Substitutions in an antibody Fv against a phage terminase small subunit

The target is a P27 family phage terminase small subunit from Bacillaceae, possibly just one domain of it.

Target sequence: MRVSDINKLRQELLKEYENDALKRAYVERYISFLKIDKKCDTDINKNGTMIWIVNGSQRFAKTNPAVTTKLEIAKKLERLEHLIGIAAEPEAPPPKEEKKNKRKSSLI

Starting Fv, numbered sequentially along each chain: VH: QVQLQQPGAELVKPGASVKLSCKASGYDFTHKYMNWVKQRPGQGLEWIGNVYPKSGDTNYNEKFKNKATLTVDTSSSTAYMQLSSLTSDDSAFYYCVRQRLFIFDYWGQGTLVTVSA VL: EIVMTQAAPSVPVTPGESVSISCRSSKSLLFYFSANFLNWFLQRPGQSPQLLIYRASNRASGVPDRFSGSGSETAFTLRTSRVEAEDVGVYYCMQTLQEPYTFGSGTKLELK

In silico complex, binder last:
């Protein structure tokens, strides 16, 4: 499965949650936002991150609305990844050191 | 408690076929992919393919597409892999592995297939 | 096909030592924002593989907290602090982003 195959990803996730209406709703929302994000990438690739606005004889540069949209939905996408169970946890802090030489194997 | 039970060993002749079983318990068998993995003795791991028990749909590693056939019996919660036209290259451990959200979280103990004349 | 590379075939260790095992992928395993489809397994002598880490950094149930995973995209590290005798075995990384699912060649952790 390739990352660009969002519809196949949707199908696989929904199989995992066939009987879980809440998770299925999260999956559908996640897929919807992924499709929006992809359309924003297409716009940015075509038009750049800045666009020119002509007002009479003046030209202004402003942020492409597609960039703004990507920024607005990024946190929502990350949260949805957690809600549907595919997110990675943040990197853990280093384990507390050391005890002297513990041969405290898995047992005892 | 999730368990995947596999027979320990199979001794087979070259050119024959063998059907390996994997009996699942402790979870909803029909809604989790079951995967199969090959490991030649003392060597690494290769993914063979998987099956979704509710539908019987399969996905194969192209390398094994003409070697392995994956099936299930949902009434007995058992997955099967048939290996055909056995050669010495097929002598290996074969594991069944449950998949949950693209994670291989529970492994059977493996079946050692020995292909010997 | 995504190639998984574990450059070190073996790592000798002394009990109580901290050790890191590296894994690289030929393609980014990051799916969008936070999900790296990278798993780590330990295969102890004579046993089947056991899941240690999923999604690059999540410990599986029952795995001691001395194990941790880190990294993103194409470079990943499994670390175990205070190595114990039961940690001896072969460590494999594996990707589930794209079929065929592929494993690294393994890194054997050996006591000196």
């Amino acid at each position: 499965m390739r990352v660009s195959d969002i519809n196949k990803l949707r199908q696989e996730l929904l199989k995992e949650y066939e009987n879980d209406a809440l998770k299925r709703a999260y999956v559908e929302r996640y897929i919807s936002f992924l499709k929006i994000d992809k359309k924003c990438d297409t716009d940015i690739n075509k038009n750049g991150t800045m666009i020119w606005i002509v007002n009479g004889s003046q030209r202004f540069a402003k942020t492409n609305p597609a960039v703004t949209t990507k920024l607005e939905i990024a946190k929502k996408l990350e949260r949805l990844e957690h809600l549907i169970g595919i997110a990675a946890e943040p990197e853990a802090p280093p384990p507390k050191e050391e005890k002297k030489n513990k041969r405290k194997s898995s047992l005892i | 408690q999730v368990q995947l039970q596999q027979p320990g060993a199979e001794l087979v002749k070259p050119g024959a076929s063998v059907k390996l079983s994997c009996k699942a318990s402790g979870y909803d068998f029909t809604h989790k992919y079951m995967n199969w993995v090959k490991q030649r003795p003392g060597q690494g791991l290769e993914w063979i393919g998987n099956v979704y028990p509710k539908s019987g749909d399969t996905n194969y590693n192209e390398k094994f597409k003409n070697k392995a056939t994956l099936t299930v019996d949902t009434s007995s919660s058992t997955a099967y892999m048939q290996l055909s036209s056995l050669t010495s290259d097929d002598s290996a451990f074969y594991y069944c592995v449950r998949q949950r959200l693209f994670i291989f979280d529970y492994w059977g103990q493996g079946t050692l297939v020995t292909v010997s004349a | 096909e995504i190639v998984m590379t574990q450059a070190a075939p073996s790592v000798p260790v002394t009990p109580g030592e901290s050790v890191s095992i590296s894994c690289r992928s030929s393609k980014s395993l990051l799916f969008y924002f936070s999900a790296n489809f990278l798993n780590w397994f330990l295969q102890r002598p004579g046993q089947s593989p056991q899941l240690l880490i999923y999604r690059a950094s999540n410990r599986a149930s029952g795995v001691p907290d001395r194990f941790s995973g880190s990294g993103s995209e194409t470079a990943f590290t499994l670390r175990t602090s205070r190595v114990e005798a039961e940690d001896v075995g072969v460590y494999y990384c594996m990707q589930t982003l794209q079929e065929p699912y592929t494993f690294g060649s393994g890194t054997k952790l050996e006591l000196k």

All structures and binding effects here are computed predictions, and none is measured.

1. VH L101 in CDR-H3 rests against target E16, Y17 and G85, while VL F37 in CDR-L1 grazes target I86. How do VH L101V and VL F37R together change affinity for the target? Result: They probably lower it sharply. The variant cannot be placed reliably on the target. Shortening the leucine or putting a charge beside an isoleucine could each be responsible.

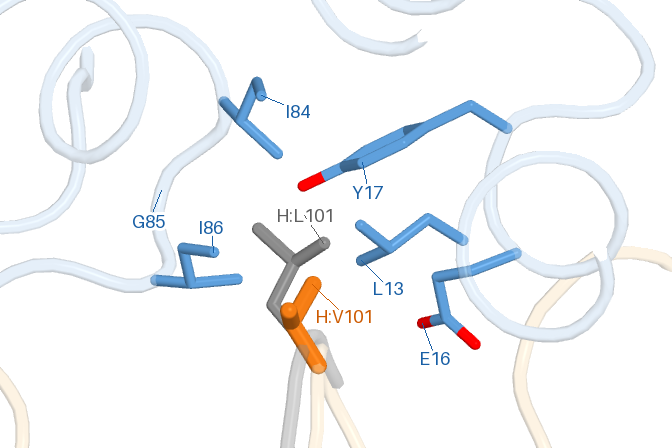
VH L101V near target E16, Y17 and G85, with the old side chain gray, the new one orange and target residues blue. Throughout, dashed lines are the polar contacts of just the one model drawn; some don't hold up in repeat predictions, and the text doesn't count them.

2. VH Y33 in CDR-H1 lies against target E12 and hydrogen-bonds to it and to target K15. What is the impact of VH Y33L on binding strength? Result: Predicted binding strength decreases, and the model finds no dependable arrangement. Leucine may be a poor replacement for a flat ring against these long side chains.

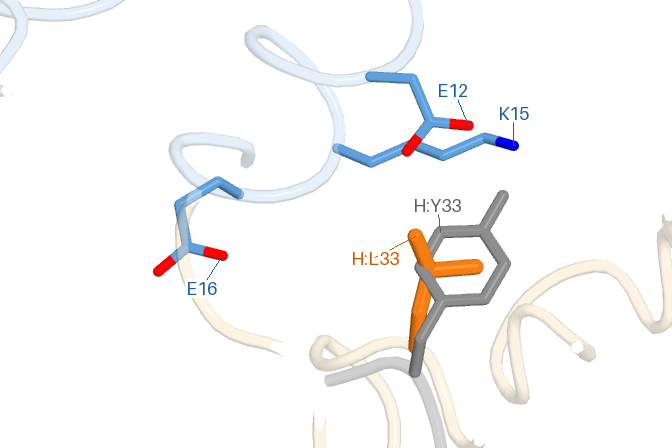
VH Y33L with target E12, K15 and E16.

3. VL S57 in CDR-L2 hydrogen-bonds to the backbone of target E89, and VL L97 in CDR-L3 touches target V3. Do VL S57D and L97F do anything to binding? Result: Not really; the pair is predicted to be neutral. As the Fv repositions, VL D57 loses steady contact, while VL F97 stays against target V3 and adds a backbone hydrogen bond to it. Loss and gain may cancel.

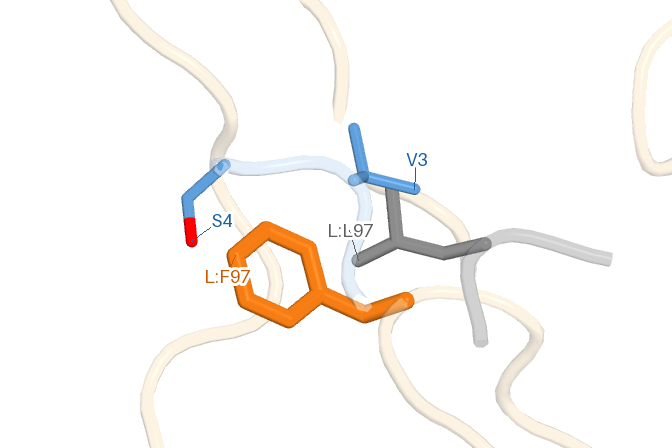
VL L97F with target V3 and S4.

4. VH H31 in CDR-H1 contacts and hydrogen-bonds to target E18, while VL E99 in CDR-L3 brushes target M1. If the parent sequence acquires VH H31S and VL E99R, which way does binding move? Result: Probably nowhere. VH S31 only skims target K15, and VL R99 forms a salt bridge with target E12 in an altered pose. The new charge pair may offset the lost histidine contact.

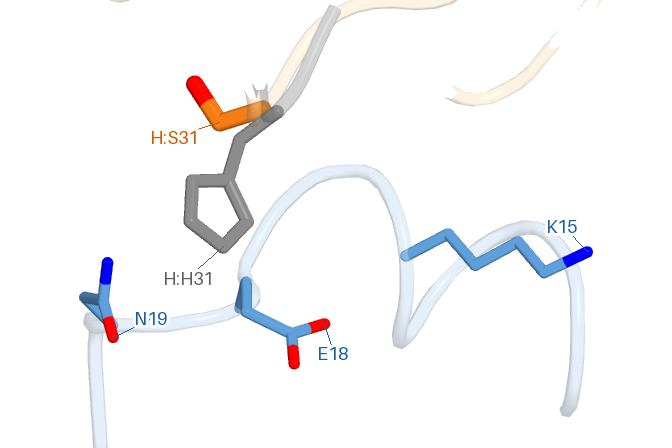
VH H31S with target K15, E18 and N19.

5. VH F102 in CDR-H3 sits against target M1, L9 and E12. What does VH F102G do to affinity? Result: It is predicted to leave it alone. Glycine makes no lasting contact, but the Fv resettles and VL Y32 reaches target M1 and L9. That may compensate, suggesting the phenylalanine is dispensable.

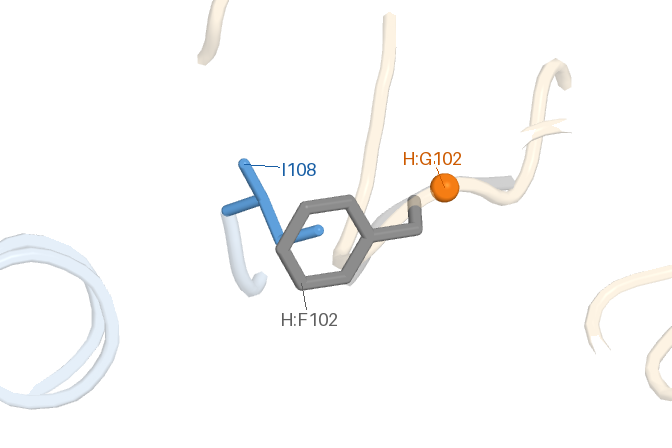
VH F102G with target I108, the old binder superimposed on the new pose.

6. VH Y52 in CDR-H2 leans on target K15 and hydrogen-bonds to its backbone. VL Y32 in CDR-L1 touches target V3 and L34. Is this binder improved by VH Y52F and VL Y32T? Result: It appears so in the model, and this variant becomes the parent sequence. The Fv shifts, VH F52 keeps its ring against target K15, and VL T32 hydrogen-bonds to target E81. A small polar residue may suit this acidic neighbor, though neither substitution is tested alone.

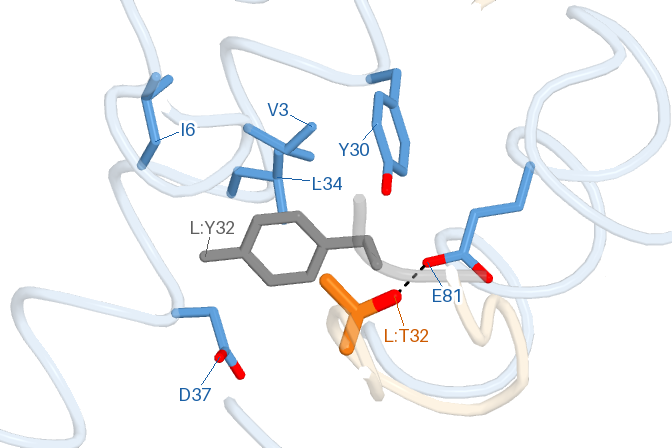
VL Y32T with target V3, Y30, L34 and E81.

7. VH H31 engages target E18, and VL F33 in CDR-L1 lies on a target helix at A74 and L77. How do VH H31S and VL F33P change affinity? Result: They probably lower it greatly, and no trustworthy pose emerges. Since VH H31S is tolerated in variant 4, suspicion falls on the proline, which removes a hydrophobic ring and constrains the loop. The parent sequence and accompanying substitution differ, however, so this is not settled.

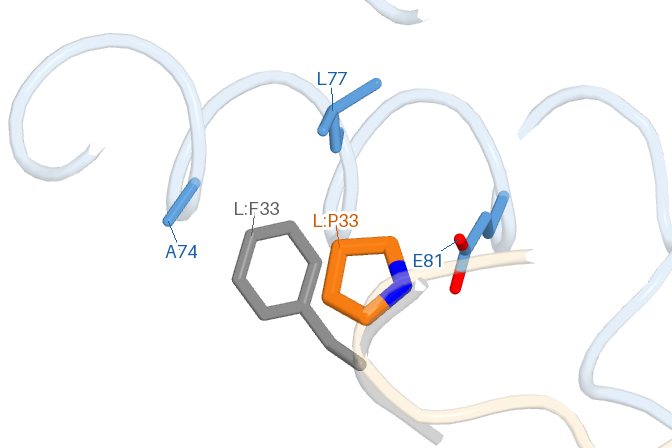
VL F33P with target A74, L77 and E81.

8. VL F31 in CDR-L1 covers target V3, S4, L9, Y30 and L34. VL L97 now has both side-chain and backbone contact with target V3. What is the impact of VL F31D and L97V on binding strength? Result: Computed binding strength decreases. The Fv moves, and both new residues merely graze target V3. Aspartate probably suits this largely hydrophobic patch poorly, and valine's shorter reach may contribute.

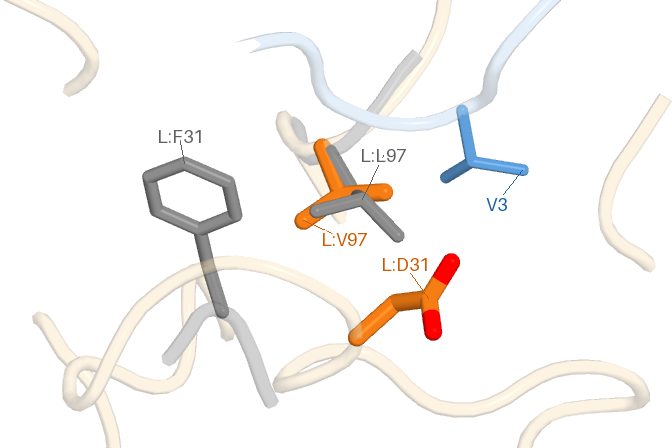
VL F31D and L97V with target V3, the old binder superimposed on the new pose.

9. VH R98, at the base of CDR-H3, has only a glancing contact with target I108. Does VH R98L do anything to binding? Result: Yes, it is predicted to weaken it severely. The leucine stays clear of the target, and in the changed pose VH F102 leaves target M1 and V3. Arginine's direct contact does not explain so large a loss; it may instead support the loop's shape.

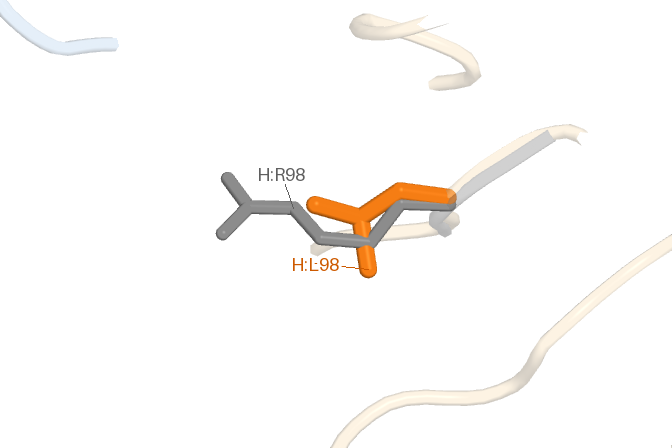
VH R98L, the old binder superimposed on the new pose, with no target residue close enough to draw.

10. VH F102 touches target M1, V3, L9 and E12, while VL F31 covers the patch around target Y30 and L34. If the parent sequence acquires VH F102R and VL F31L, which way does binding move? Result: Upward, most likely, and both substitutions are carried forward. VH R102 keeps contact with target L9 and forms a salt bridge with target E12. VL L31 meets target M1, Y30 and L34. The adjusted pose adds hydrogen bonds from VH N59 to target K8, VH Q99 to target E12 and VL T32 to target Y30, although VH Y33 loses its bond to target E12. Pairing a charge while keeping the patch covered plausibly helps, but the credit cannot be divided.

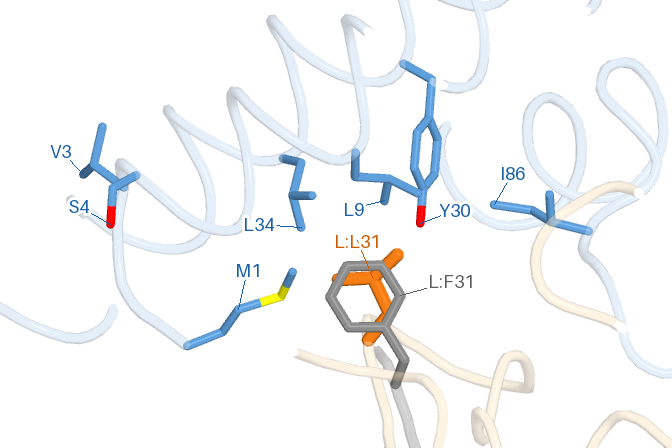
VL F31L with target M1, V3, L9, Y30 and L34.

11. VH R100 in CDR-H3 brushes target E16. What does VH R100K do to affinity? Result: It raises predicted affinity, and the lysine joins the parent sequence. Its own contact with target E16 remains marginal and does not explain the gain. VL S34 gains contact with target A88 and VL A35 with target I86, so the effect may be indirect.

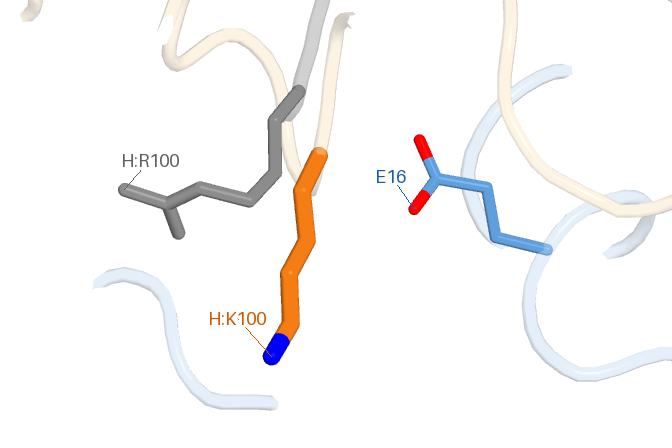
VH R100K with target E16.

12. VH Y33 now rests on target E12 and hydrogen-bonds to target K15. Is this binder improved by VH Y33F? Result: It appears not; predicted binding is about the same, so tyrosine stays. Phenylalanine loses the hydrogen bond but lies against both target residues. Together with variant 2, this suggests the ring matters more than its hydroxyl.

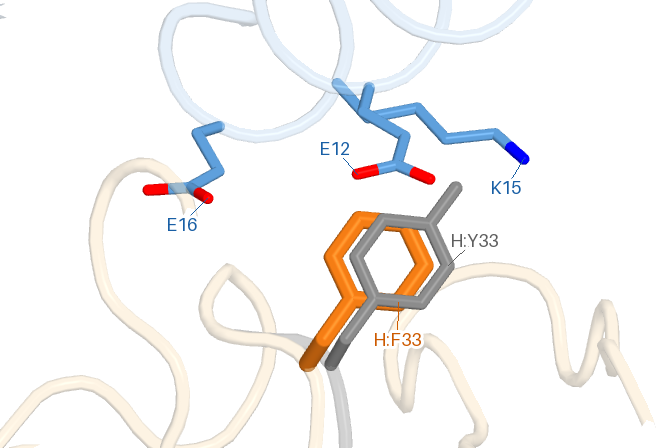
VH Y33F with target E12, K15 and E16.

13. VL F33 contacts target A74, L77 and E78. VL R55 in CDR-L2 lies along target I86 and A88, hydrogen-bonding to the former's backbone. How do VL F33Y and R55N change affinity? Result: They probably lower it. VL Y33 adds a hydrogen bond to target D37, and VL N55 bonds to the backbone of target I86 and A87. But the Fv is displaced, and VL T32 loses target Y30. The new bonds may not repay that loss and arginine's broader contact.

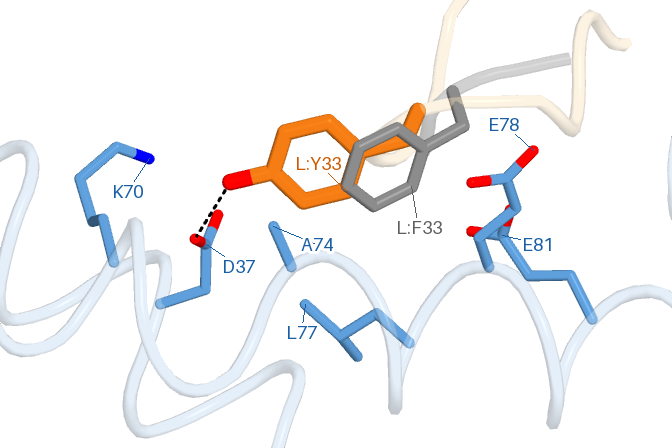
VL F33Y with target D37, A74, L77 and E78.

14. VH K54 in CDR-H2 forms a salt bridge with target E18, and VL F37 now sits against target I86. What is the impact of VH K54G and VL F37M on binding strength? Result: Modelled binding strength decreases. Glycine loses the salt bridge, methionine hardly reaches target I86, and the rearranged complex lacks the bond from VH Q99 to target E12. Either substitution could account for the decline.

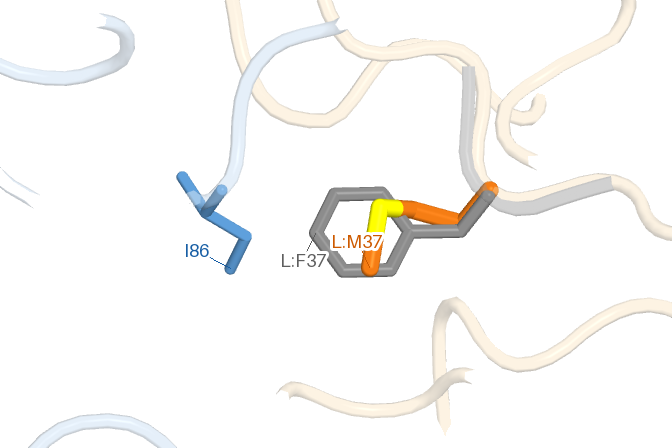
VL F37M with target I86, the old binder superimposed on the new pose.

15. VH L101 touches target Y17 and G85, and its backbone hydrogen-bonds to target E16. VL A35 in CDR-L1 touches target I86. Do VH L101H and VL A35V do anything to binding? Result: Yes, they are predicted to weaken it. Histidine adds hydrogen bonds to target E16, Y17 and the G85 backbone, while valine reaches target E81, I86 and A87. Yet the Fv moves, separating VH Q99 from target E12 and VL T32 from target Y30. The local gains may come at the expense of overall fit.

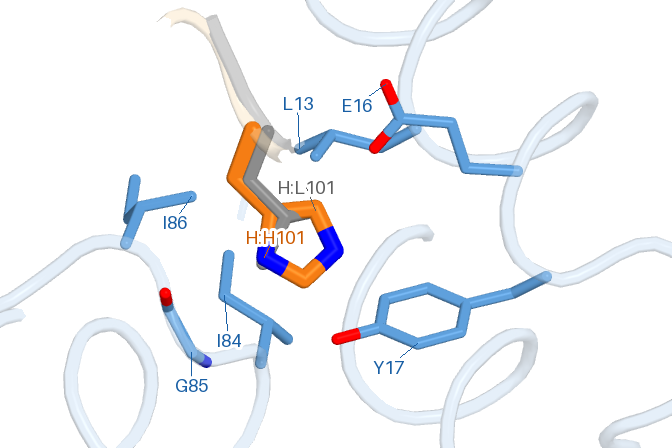
VH L101H with target L13, E16, Y17 and G85.

16. The parent sequence still has VH L101 against target Y17 and G85. If it acquires VH L101H alone, which way does binding move? Result: Downward, most likely. Histidine makes the same hydrogen bonds and also touches target L13, but VL S34 loses contact with target A88 and its backbone bond to target E81. Histidine alone thus suffices for a loss, perhaps because burying a polar ring here costs more than its bonds return.

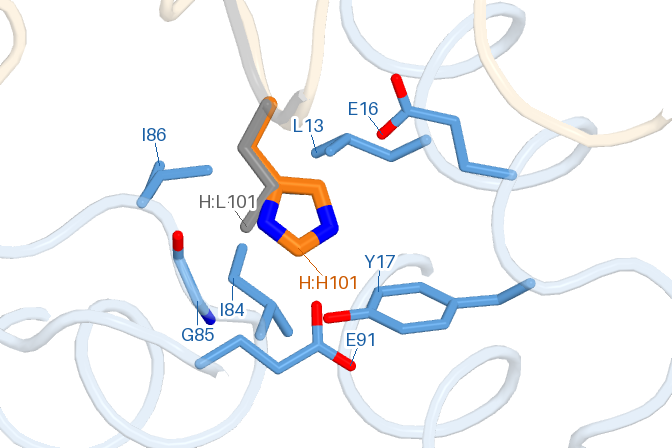
VH L101H with target L13, E16, Y17 and G85, the old binder superimposed on the new pose.

17. VH H31 hydrogen-bonds to target E18, and VH Y33 contacts target E12 and K15. What do VH H31E and Y33E do to affinity? Result: They reduce predicted affinity drastically. VH E31 lands near target E18, and VH E33 near target E12, so repulsion is a likely cause. VH E33 does form a salt bridge with target K15, but VH D57 loses its own as the Fv reorients.

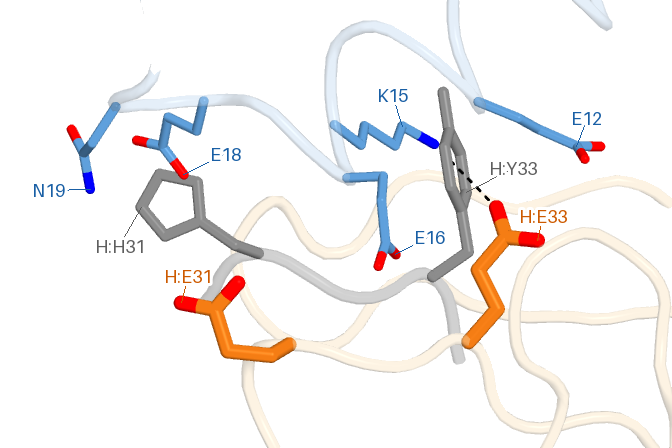
VH H31E and Y33E with target E12, K15 and E18.

The best design is variant 11, which carries VH Y52F, R100K and F102R with VL F31L and Y32T. It is predicted to bind far better than the starting Fv, with a confidently modelled interface.

Final sequence: VH: QVQLQQPGAELVKPGASVKLSCKASGYDFTHKYMNWVKQRPGQGLEWIGNVFPKSGDTNYNEKFKNKATLTVDTSSSTAYMQLSSLTSDDSAFYYCVRQKLRIFDYWGQGTLVTVSA VL: EIVMTQAAPSVPVTPGESVSISCRSSKSLLLTFSANFLNWFLQRPGQSPQLLIYRASNRASGVPDRFSGSGSETAFTLRTSRVEAEDVGVYYCMQTLQEPYTFGSGTKLELK

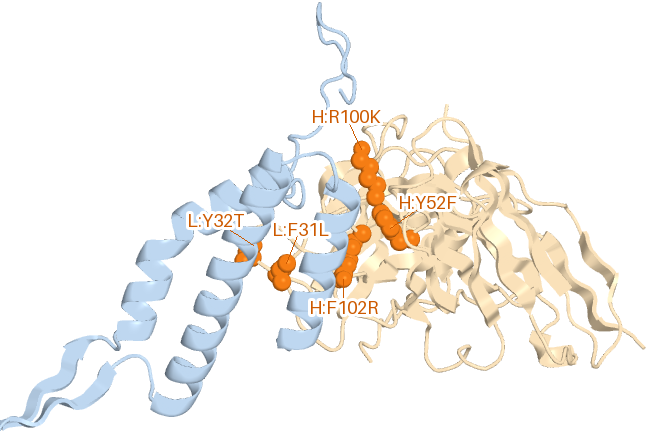
The final complex, with the target pale blue, the binder pale orange and side chains that differ from the start as orange spheres.

What does this target want from a binder? Along its charged stretch from K8 to E18, the predictions favor complementary partners: VH R102 and Q99 for target E12, VH D57 for target K15, and VH K54 and H31 for target E18. They also favor aromatic rings at VH 33 and 52 beside target K15, with no need for either hydroxyl, and leucine at VH 101 against target Y17 and G85. Arginine at VH 98 and lysine at VH 100 are preferred despite little direct contact.

In VL, the favored design places hydrophobic L31 against target M1, Y30 and L34, F33 against target A74 and L77, and F37 against target I86. Small polar VL T32 and S34 hydrogen-bond to target E81, while VL R55 and N58 follow the target loop from I86 to E89. Several of these preferences rest on paired substitutions or modelled contacts alone.

The predictions disfavor leucine at VH 33 or 98 and histidine at VH 101. Less certainly, they argue against acidic residues facing the target's glutamates, charges on its hydrophobic patches and proline at VL 33. Extra hydrogen bonds offer no predicted benefit when contacts elsewhere are given up to make them.